# Nanobody substitutions against a molybdopterin synthase sulfur carrier subunit

Target, the molybdopterin synthase sulfur carrier subunit from Powellomycetaceae: MAKNFQVLYFASARDATLAREETLSIPDDCHTLPVPQLIRNLTARHPGLQAVFKSAILAINNQYVDHAGRELDGGRMVEVKPGDEVAVIPPVSGG

Starting nanobody binder, numbered sequentially along its chain: DVQLVESGGGLVQPGGSLRLSCAASGDISSDYTMGWYRQAPGKQRELVATIDDGGNAIYADSVKGRFTISRDNAKNTVYLQMNSLRPEDTAVYYCNAWDIDEDGDLLYYWGQGTLVTVSS

Predicted starting complex, target first:
């Protein structure tokens, strides 16, 4: 059974990865992937993302999360699940 | 290794304003992001606003148009201007800073918090 999720790259994240998107796997012995571990895994895969993650916000299924996995609205802690869509969204000027 | 010191909390009437400050010191990179979280009694800690080293800000929907985050990089200090305050803004406000090291590990720091009470 595939435990896959999708990562979308925007702006400088797209430049750092030379990709618009990727499909990644959750390890077979895990149900979910913590957001800090996702960041470590993506940075290992794409070293240029290290600088990007210092200012980028993440979204999981269109809900913004901080780098610990806390949703910006309401403060719920979340982890990446199979079938999720994760976006790496560097800030843009003028917001 | 990193210390965050908040100030500026207090008691204010509805419709009033406060400005919070948070000074960062210690071994932190120059391109880290700072922000403000808050925690009301009986609720989970939630994000209020973040600002990166370039001044790009993100706000929670509940504070957009009323709160402004700003940053003085020379002083490693972040500010939260809170206008049009409402009783639901009553909370302990925590300063936060985060960085990603060269191995991709999250470095995540909290201040001790400053209380904001909005009450008539």
């Amino acid at each position: 059974m595939a435990k896959n999720f999708q990562v979308l790259y925007f702006a400088s994240a797209r430049d750092a990865t030379l990709a618009r998107e990727e499909t990644l796997s959750i390890p077979d012995d895990c149900h979910t992937l913590p957001v800090p571990q996702l960041i470590r895994n993506l940075t290992a895969r794409h070293p240029g993302l290290q600088a990007v993650f210092k200012s980028a916000i993440l979204a999981i299924n269109n809900q913004y999360v901080d780098h610990a996995g806390r949703e910006l609205d309401g403060g719920r802690m979340v982890e990446v699940k199979p079938g999720d869509e994760v976006a790496v969204i560097p800030p843009v000027s003028g917001g | 290794d990193v210390q965050l010191v908040e100030s500026g909390g207090g008691l204010v009437q509805p419709g009033g304003s406060l400005r919070l400050s948070c000074a960062a010191s210690g071994d932190i990179s120059s391109d880290y992001t700072m922000g403000w979280y808050r925690q009301a009694p009986g609720k989970q800690r939630e994000l209020v606003a973040t600002i990166d080293d370039g001044g790009n800000a993100i706000y929670a929907d509940s504070v957009k148009g009323r709160f402004t985050i700003s940053r003085d990089n020379a002083k490693n200090t972040v500010y939260l201007q809170m206008n049009s305050l409402r009783p639901e803004d009553t909370a302990v406000y925590y300063c936060n800073a985060w960085d990603i090291d060269e191995d991709g590990d999250l470095l995540y720091y909290w201040g001790q918090g400053t209380l904001v009470t909005v009450s008539s």

Every structure and outcome here is a computer prediction, not a laboratory measurement.

## Trial 1: Y108V

In this model, Y108V appeared to leave the binder worse at binding the target than the starting design. In the binder's CDR3 loop, Tyr108 had hydrogen-bonded to target Asp66 and rested against Ala68. The variant could not be placed reliably on the target, perhaps because valine is short and offers no polar group. Tyr108 stayed.

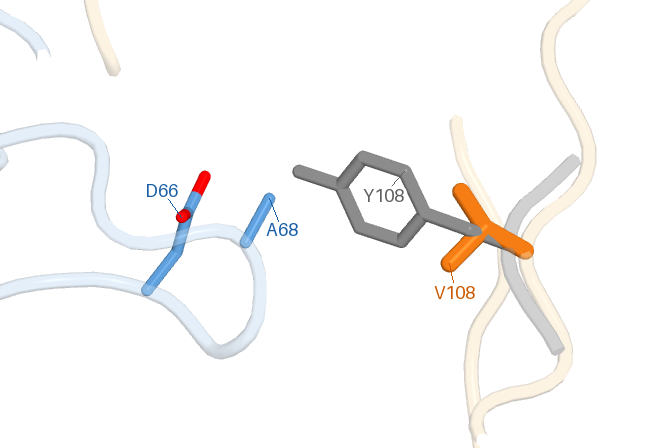
Y108V laid onto the earlier design's pose near Asp66 and Ala68, with the old side chain gray, the new one orange and target residues blue. The close-ups each come from a single predicted structure, whose polar contacts are dashed; the text counts only contacts that most of the models share.

## Trial 2: D52N and I58M

Together, the CDR2 substitutions D52N and I58M rendered the binder neither more nor less potent in the prediction. Asn52 lay against target Ser55, as the aspartate had. The longer, flexible Met58 kept isoleucine's contact with target Ile57 and also reached Leu72, while binder Asn56 lost contact with target Pro91. Gain and loss may have offset each other, and neither substitution was kept.

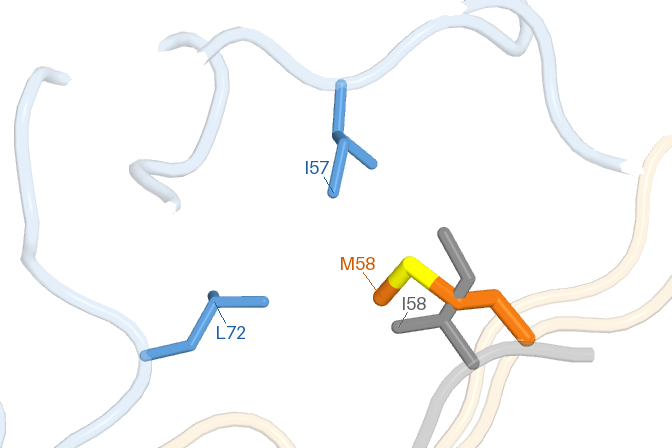
I58M beside target Ile57 and Leu72.

## Trial 3: G54D

With G54D installed, the design was predicted to be an inferior binder. Gly54, in CDR2, had no consistent contact with the target, and the variant had no dependable bound position, so the contacts do not explain the loss. Glycine permits backbone angles that other residues resist, which this loop may need. It was retained.

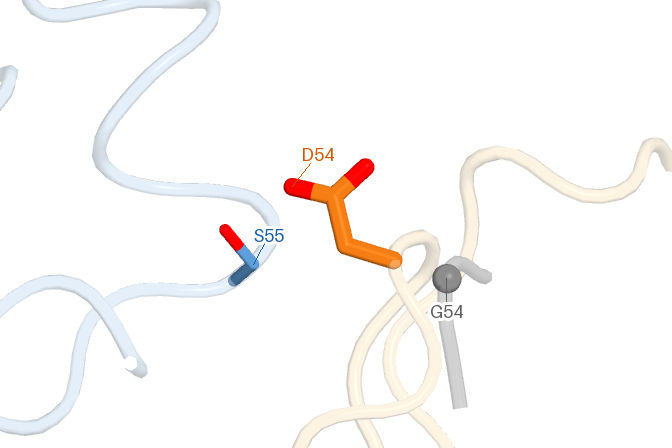
G54D laid onto the earlier design's pose near target Ser55.

## Trial 4: I58L

I58L appeared to leave modelled binding no better or worse. Leucine sat against Ile57, on a target strand, just as the binder's isoleucine had. The two side chains are equally large and nonpolar, so this contact seemed indifferent to where the chain branches. The starting design remained the best design so far.

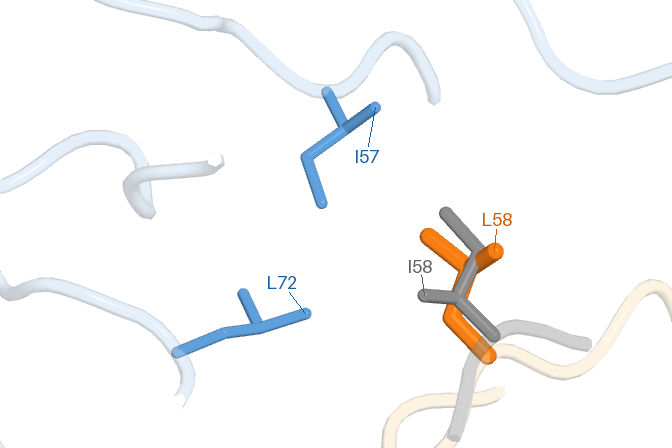
I58L beside target Ile57 and Leu72.

## Trial 5: Y108W

Y108W rendered the binder less potent in the prediction, with no trustworthy pose on the target. Tryptophan is aromatic and can donate a hydrogen bond, but it is bulkier than tyrosine and holds its donor elsewhere. It may have been unable to reproduce the contacts with target Asp66 and Ala68, and it was discarded.

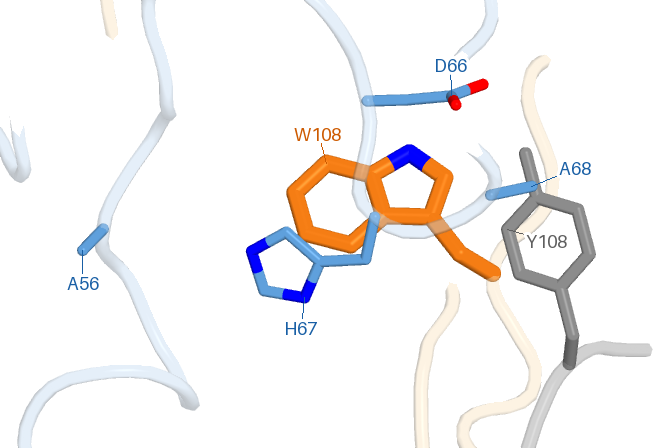
Y108W near target Ala56, Asp66, His67 and Ala68.

## Trial 6: I58V and L106F

With I58V and L106F installed, the model pointed to an inferior binder. Binder Ile58 had touched target Ile57, and Leu106, in CDR3, had lain against target His67 and Ala68. The variant's placement was uncertain. Valine might have fallen short of its partner, or the phenylalanine ring might have crowded its neighbours, but the effects could not be separated. Both were dropped.

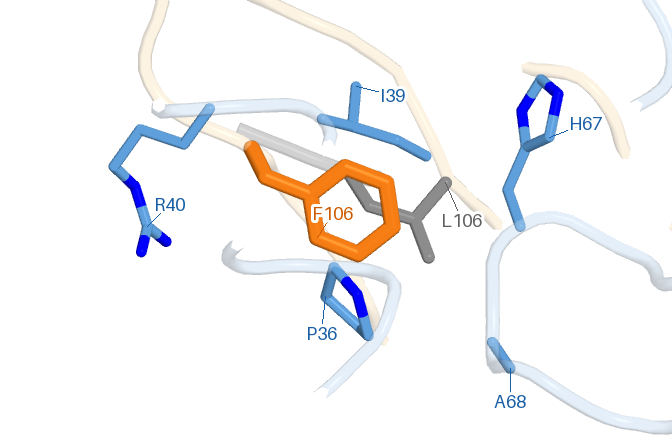
L106F among target Pro36, Ile39, Arg40, His67 and Ala68.

## Trial 7: D101L

In this model, D101L appeared to make the nanobody better at binding the target. Asp101, in CDR3, had formed a backbone hydrogen bond with Gln50 on a target helix, whereas Leu101 only grazed that residue. The contacts therefore do not account for the gain. Removing a charge with no salt-bridge partner from an acidic loop may have helped. This variant became the best design so far.

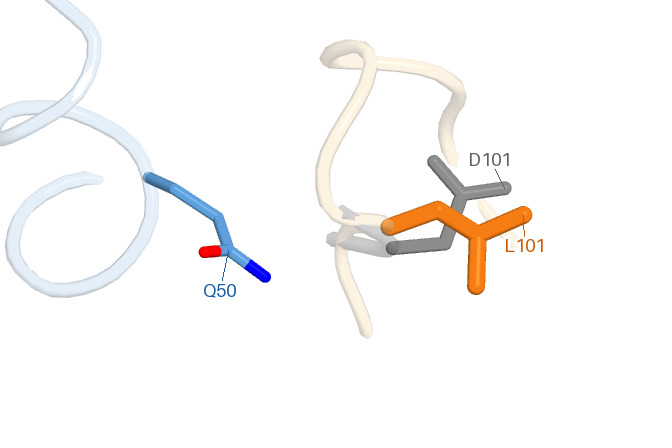
D101L beside target Gln50.

## Trial 8: Y108F

Y108F rendered the binder far less potent by prediction than the best design so far. In that design, Tyr108 only brushed target Asp66, His67 and Ala68, yet removing its hydroxyl left no reliable pose. Such light contacts hardly explain so large a loss, although this spot may favor a suitably placed polar group. The substitution was rejected.

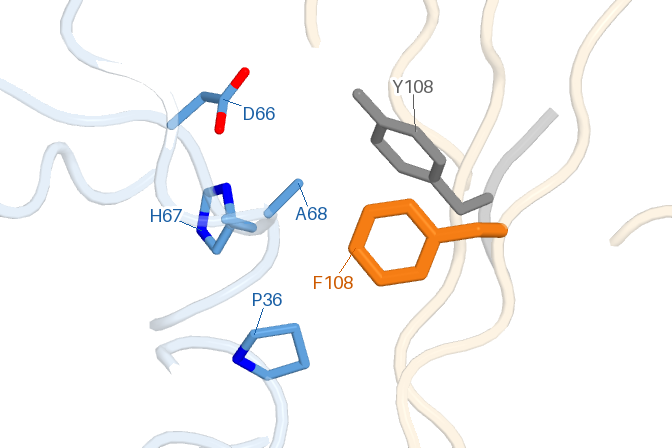
Y108F near target Pro36, Asp66, His67 and Ala68.

## Trial 9: D31E and L106Y

With D31E and L106Y installed, the design was expected to be a far inferior binder. Asp31, in CDR1, had formed a salt bridge with target Lys54, and binder Leu106 had lightly touched target His67. The model found no convincing arrangement for the variant. Glutamate keeps the charge but extends its reach, while tyrosine adds a bulky ring, and either could have disturbed the fit. Neither was carried forward.

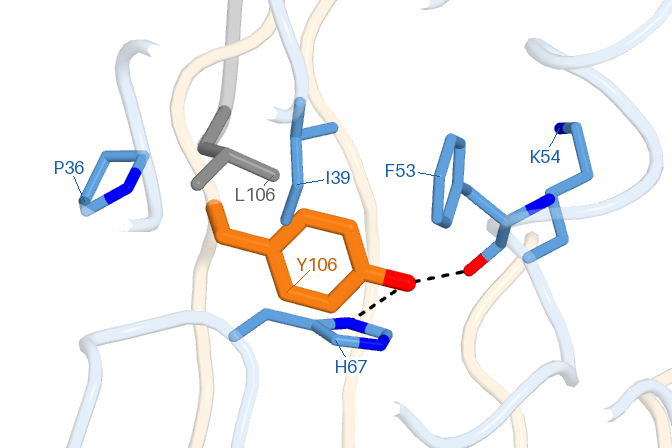
L106Y among target Pro36, Ile39, Phe53, Lys54 and His67.

## Trial 10: Y108E

Y108E appeared to leave the binder far better at binding the target in this model. Where tyrosine had skimmed the target loop around His67, Glu108 hydrogen-bonded to that histidine. Binder Asp99 also gained close contact with target Lys54, and binder Trp110 with target Arg70. A carboxylate is a good acceptor for a histidine NH, and its charge may have suited a site with Arg70 nearby, despite the target's acidic Asp66. The variant, carrying Leu101 and Glu108, became the best design so far.

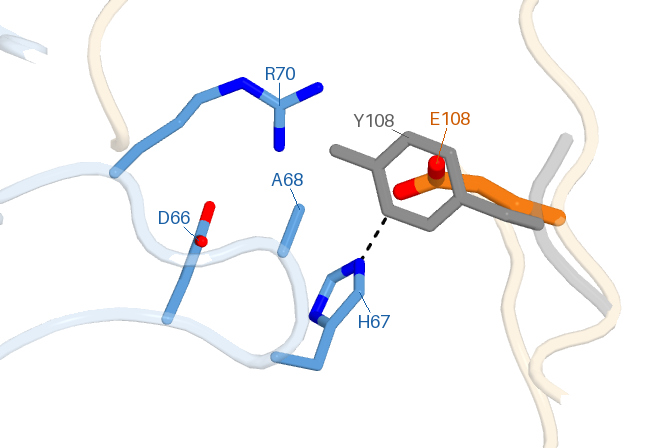
Y108E near target Asp66, His67, Ala68 and Arg70.

## Trial 11: G104I

G104I rendered the binder far less potent in the prediction. Gly104, in CDR3, had just reached Ile39, Arg40 and Thr43 on a target helix. With isoleucine there, the complex could not be modelled with confidence. There may have been too little room for a side chain, or the loop may have depended on glycine's flexibility. Gly104 stayed.

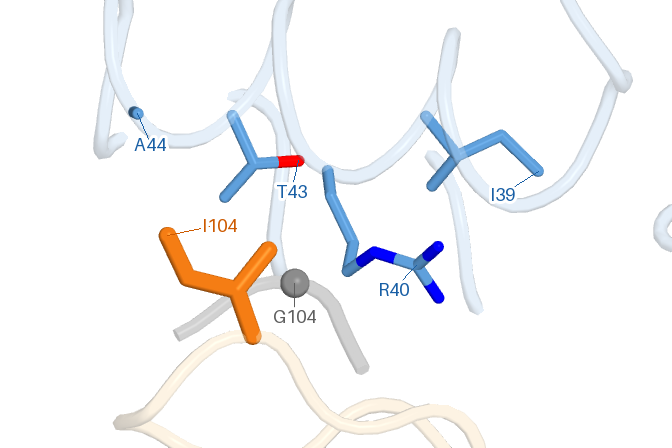
G104I facing target Ile39, Arg40, Thr43 and Ala44.

## Trial 12: G104M

With G104M installed, the prediction was for a far inferior binder, again without a dependable pose. Methionine is unbranched and more pliable than isoleucine, so branching alone was unlikely to be the problem. Both results fit a need for glycine's small size or backbone freedom beside the target helix, and glycine was kept.

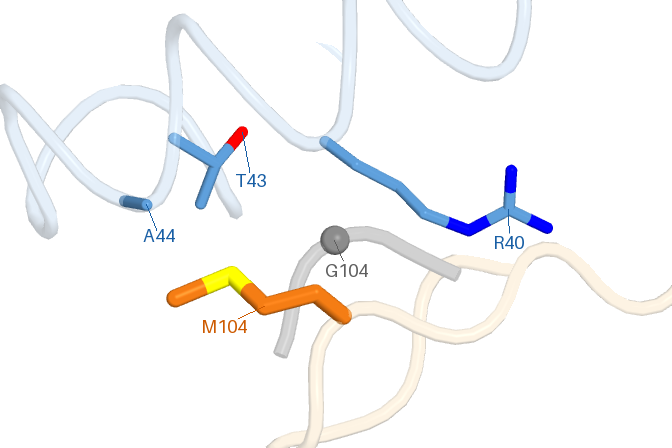
G104M facing target Arg40, Thr43 and Ala44.

## Trial 13: L101Y

In this model, L101Y appeared to leave the binder worse at binding the target. Tyrosine, like leucine, made only glancing contact with target Gln50, so the contacts offer no explanation. Leucine had now outperformed both a charged residue and a larger aromatic one, suggesting a preference for a moderately sized nonpolar side chain. Leu101 was retained.

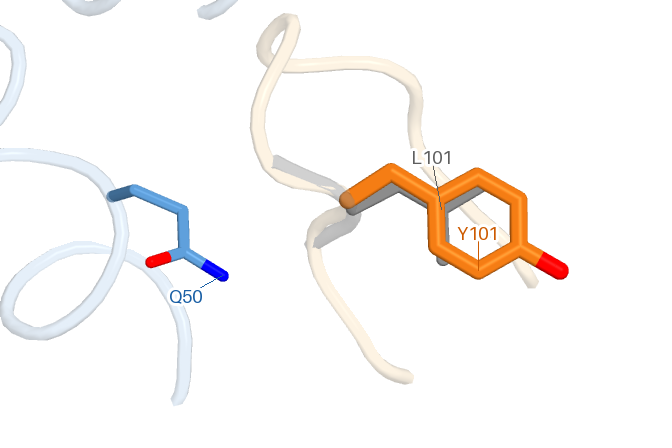
L101Y beside target Gln50.

## Trial 14: D31N

D31N rendered the binder neither more nor less potent by prediction. Binder Asp31 had pressed against target Lys54 in a salt bridge, while the neutral asparagine scarcely reached it. That bridge thus seemed dispensable, possibly because binder Asp99 lay against the same lysine. With nothing gained, Asp31 stayed.

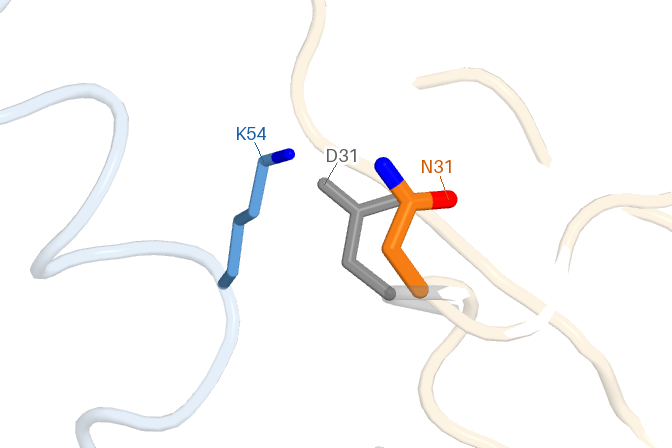
D31N beside target Lys54.

## Trial 15: D52A and D105N

With D52A and D105N installed, the design was predicted to be a superior binder. Ala52 kept the contact with target Ser55 without carrying a charge. In CDR3, Asn105 hydrogen-bonded to target Arg40, replacing the aspartate's salt bridge.

Elsewhere, binder Tyr37 gained contact with target Arg70, the backbone of binder Arg45 hydrogen-bonded to that arginine, and binder Trp98 hydrogen-bonded to target His67. Meanwhile, target Lys54 lost its salt bridge with binder Asp31 and its packing against Asp99 and Ile100. The binder may have settled more favorably toward the His67 and Arg70 loop, though neither substitution can be credited alone. Both entered the best design so far.

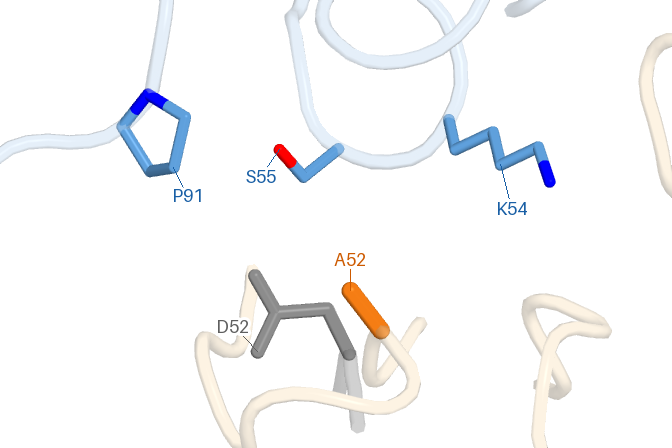
D52A near target Lys54, Ser55 and Pro91.

## Trial 16: E108N

E108N appeared to leave the binder far worse at binding the target in this model. Asn108 still hydrogen-bonded to target His67 but no longer packed against it as glutamate had. A hydrogen bond alone was evidently insufficient, and glutamate's extra length, its charge or both probably mattered. Glu108 was retained.

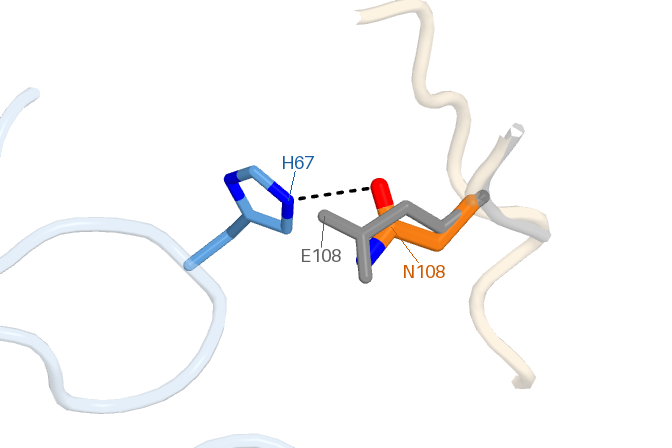
E108N beside target His67.

## The final design

The best design overall came from trial 15 and carried D52A, D101L, D105N and Y108E. It was predicted to bind far better than the starting design, with moderate confidence in the modelled interface.

Final sequence: DVQLVESGGGLVQPGGSLRLSCAASGDISSDYTMGWYRQAPGKQRELVATIADGGNAIYADSVKGRFTISRDNAKNTVYLQMNSLRPEDTAVYYCNAWDILEDGNLLEYWGQGTLVTVSS

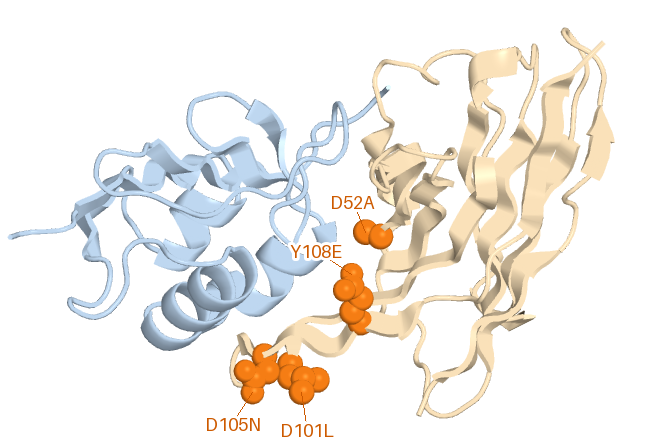
The whole final complex, with the target pale blue, the binder pale orange and the side chains that differ from the start as orange spheres.

## What this target wants from a binder

The predictions favor an interface led by CDR3. The clearest preference was for glutamate at binder position 108, hydrogen-bonding to and resting against target His67. Around it, binder Trp98 contacted target Lys54 and His67, Asp99 formed a salt bridge with Lys54, Ile100 met Ile39 and Gln50, and Leu106 lay against Pro36 and His67. Trp98, Asp99 and Ile100 were never varied, so their importance is inferred from contacts alone.

The same caution applies to binder Thr33, hydrogen-bonded to the target Lys54 backbone, and to the framework residues Tyr37, Gln44, Arg45 and Leu47, which covered the target loop from Asp66 to Gly75.

Elsewhere in the binder, the predictions favor leucine at 101, glycine at 54 and 104, and isoleucine or leucine at 58 against target Ile57. They also favor the pairing of a small Ala52 against target Ser55 with a neutral, polar Asn105 at target Arg40. The salt bridges from binder positions 31 and 105 did not appear essential.

The predictions argue against valine, aromatic residues or asparagine in place of Glu108, bulky side chains at 104, aspartate at 54 and tyrosine at 101. Aromatic residues at 106 are also suspect, although they were tried only alongside other substitutions.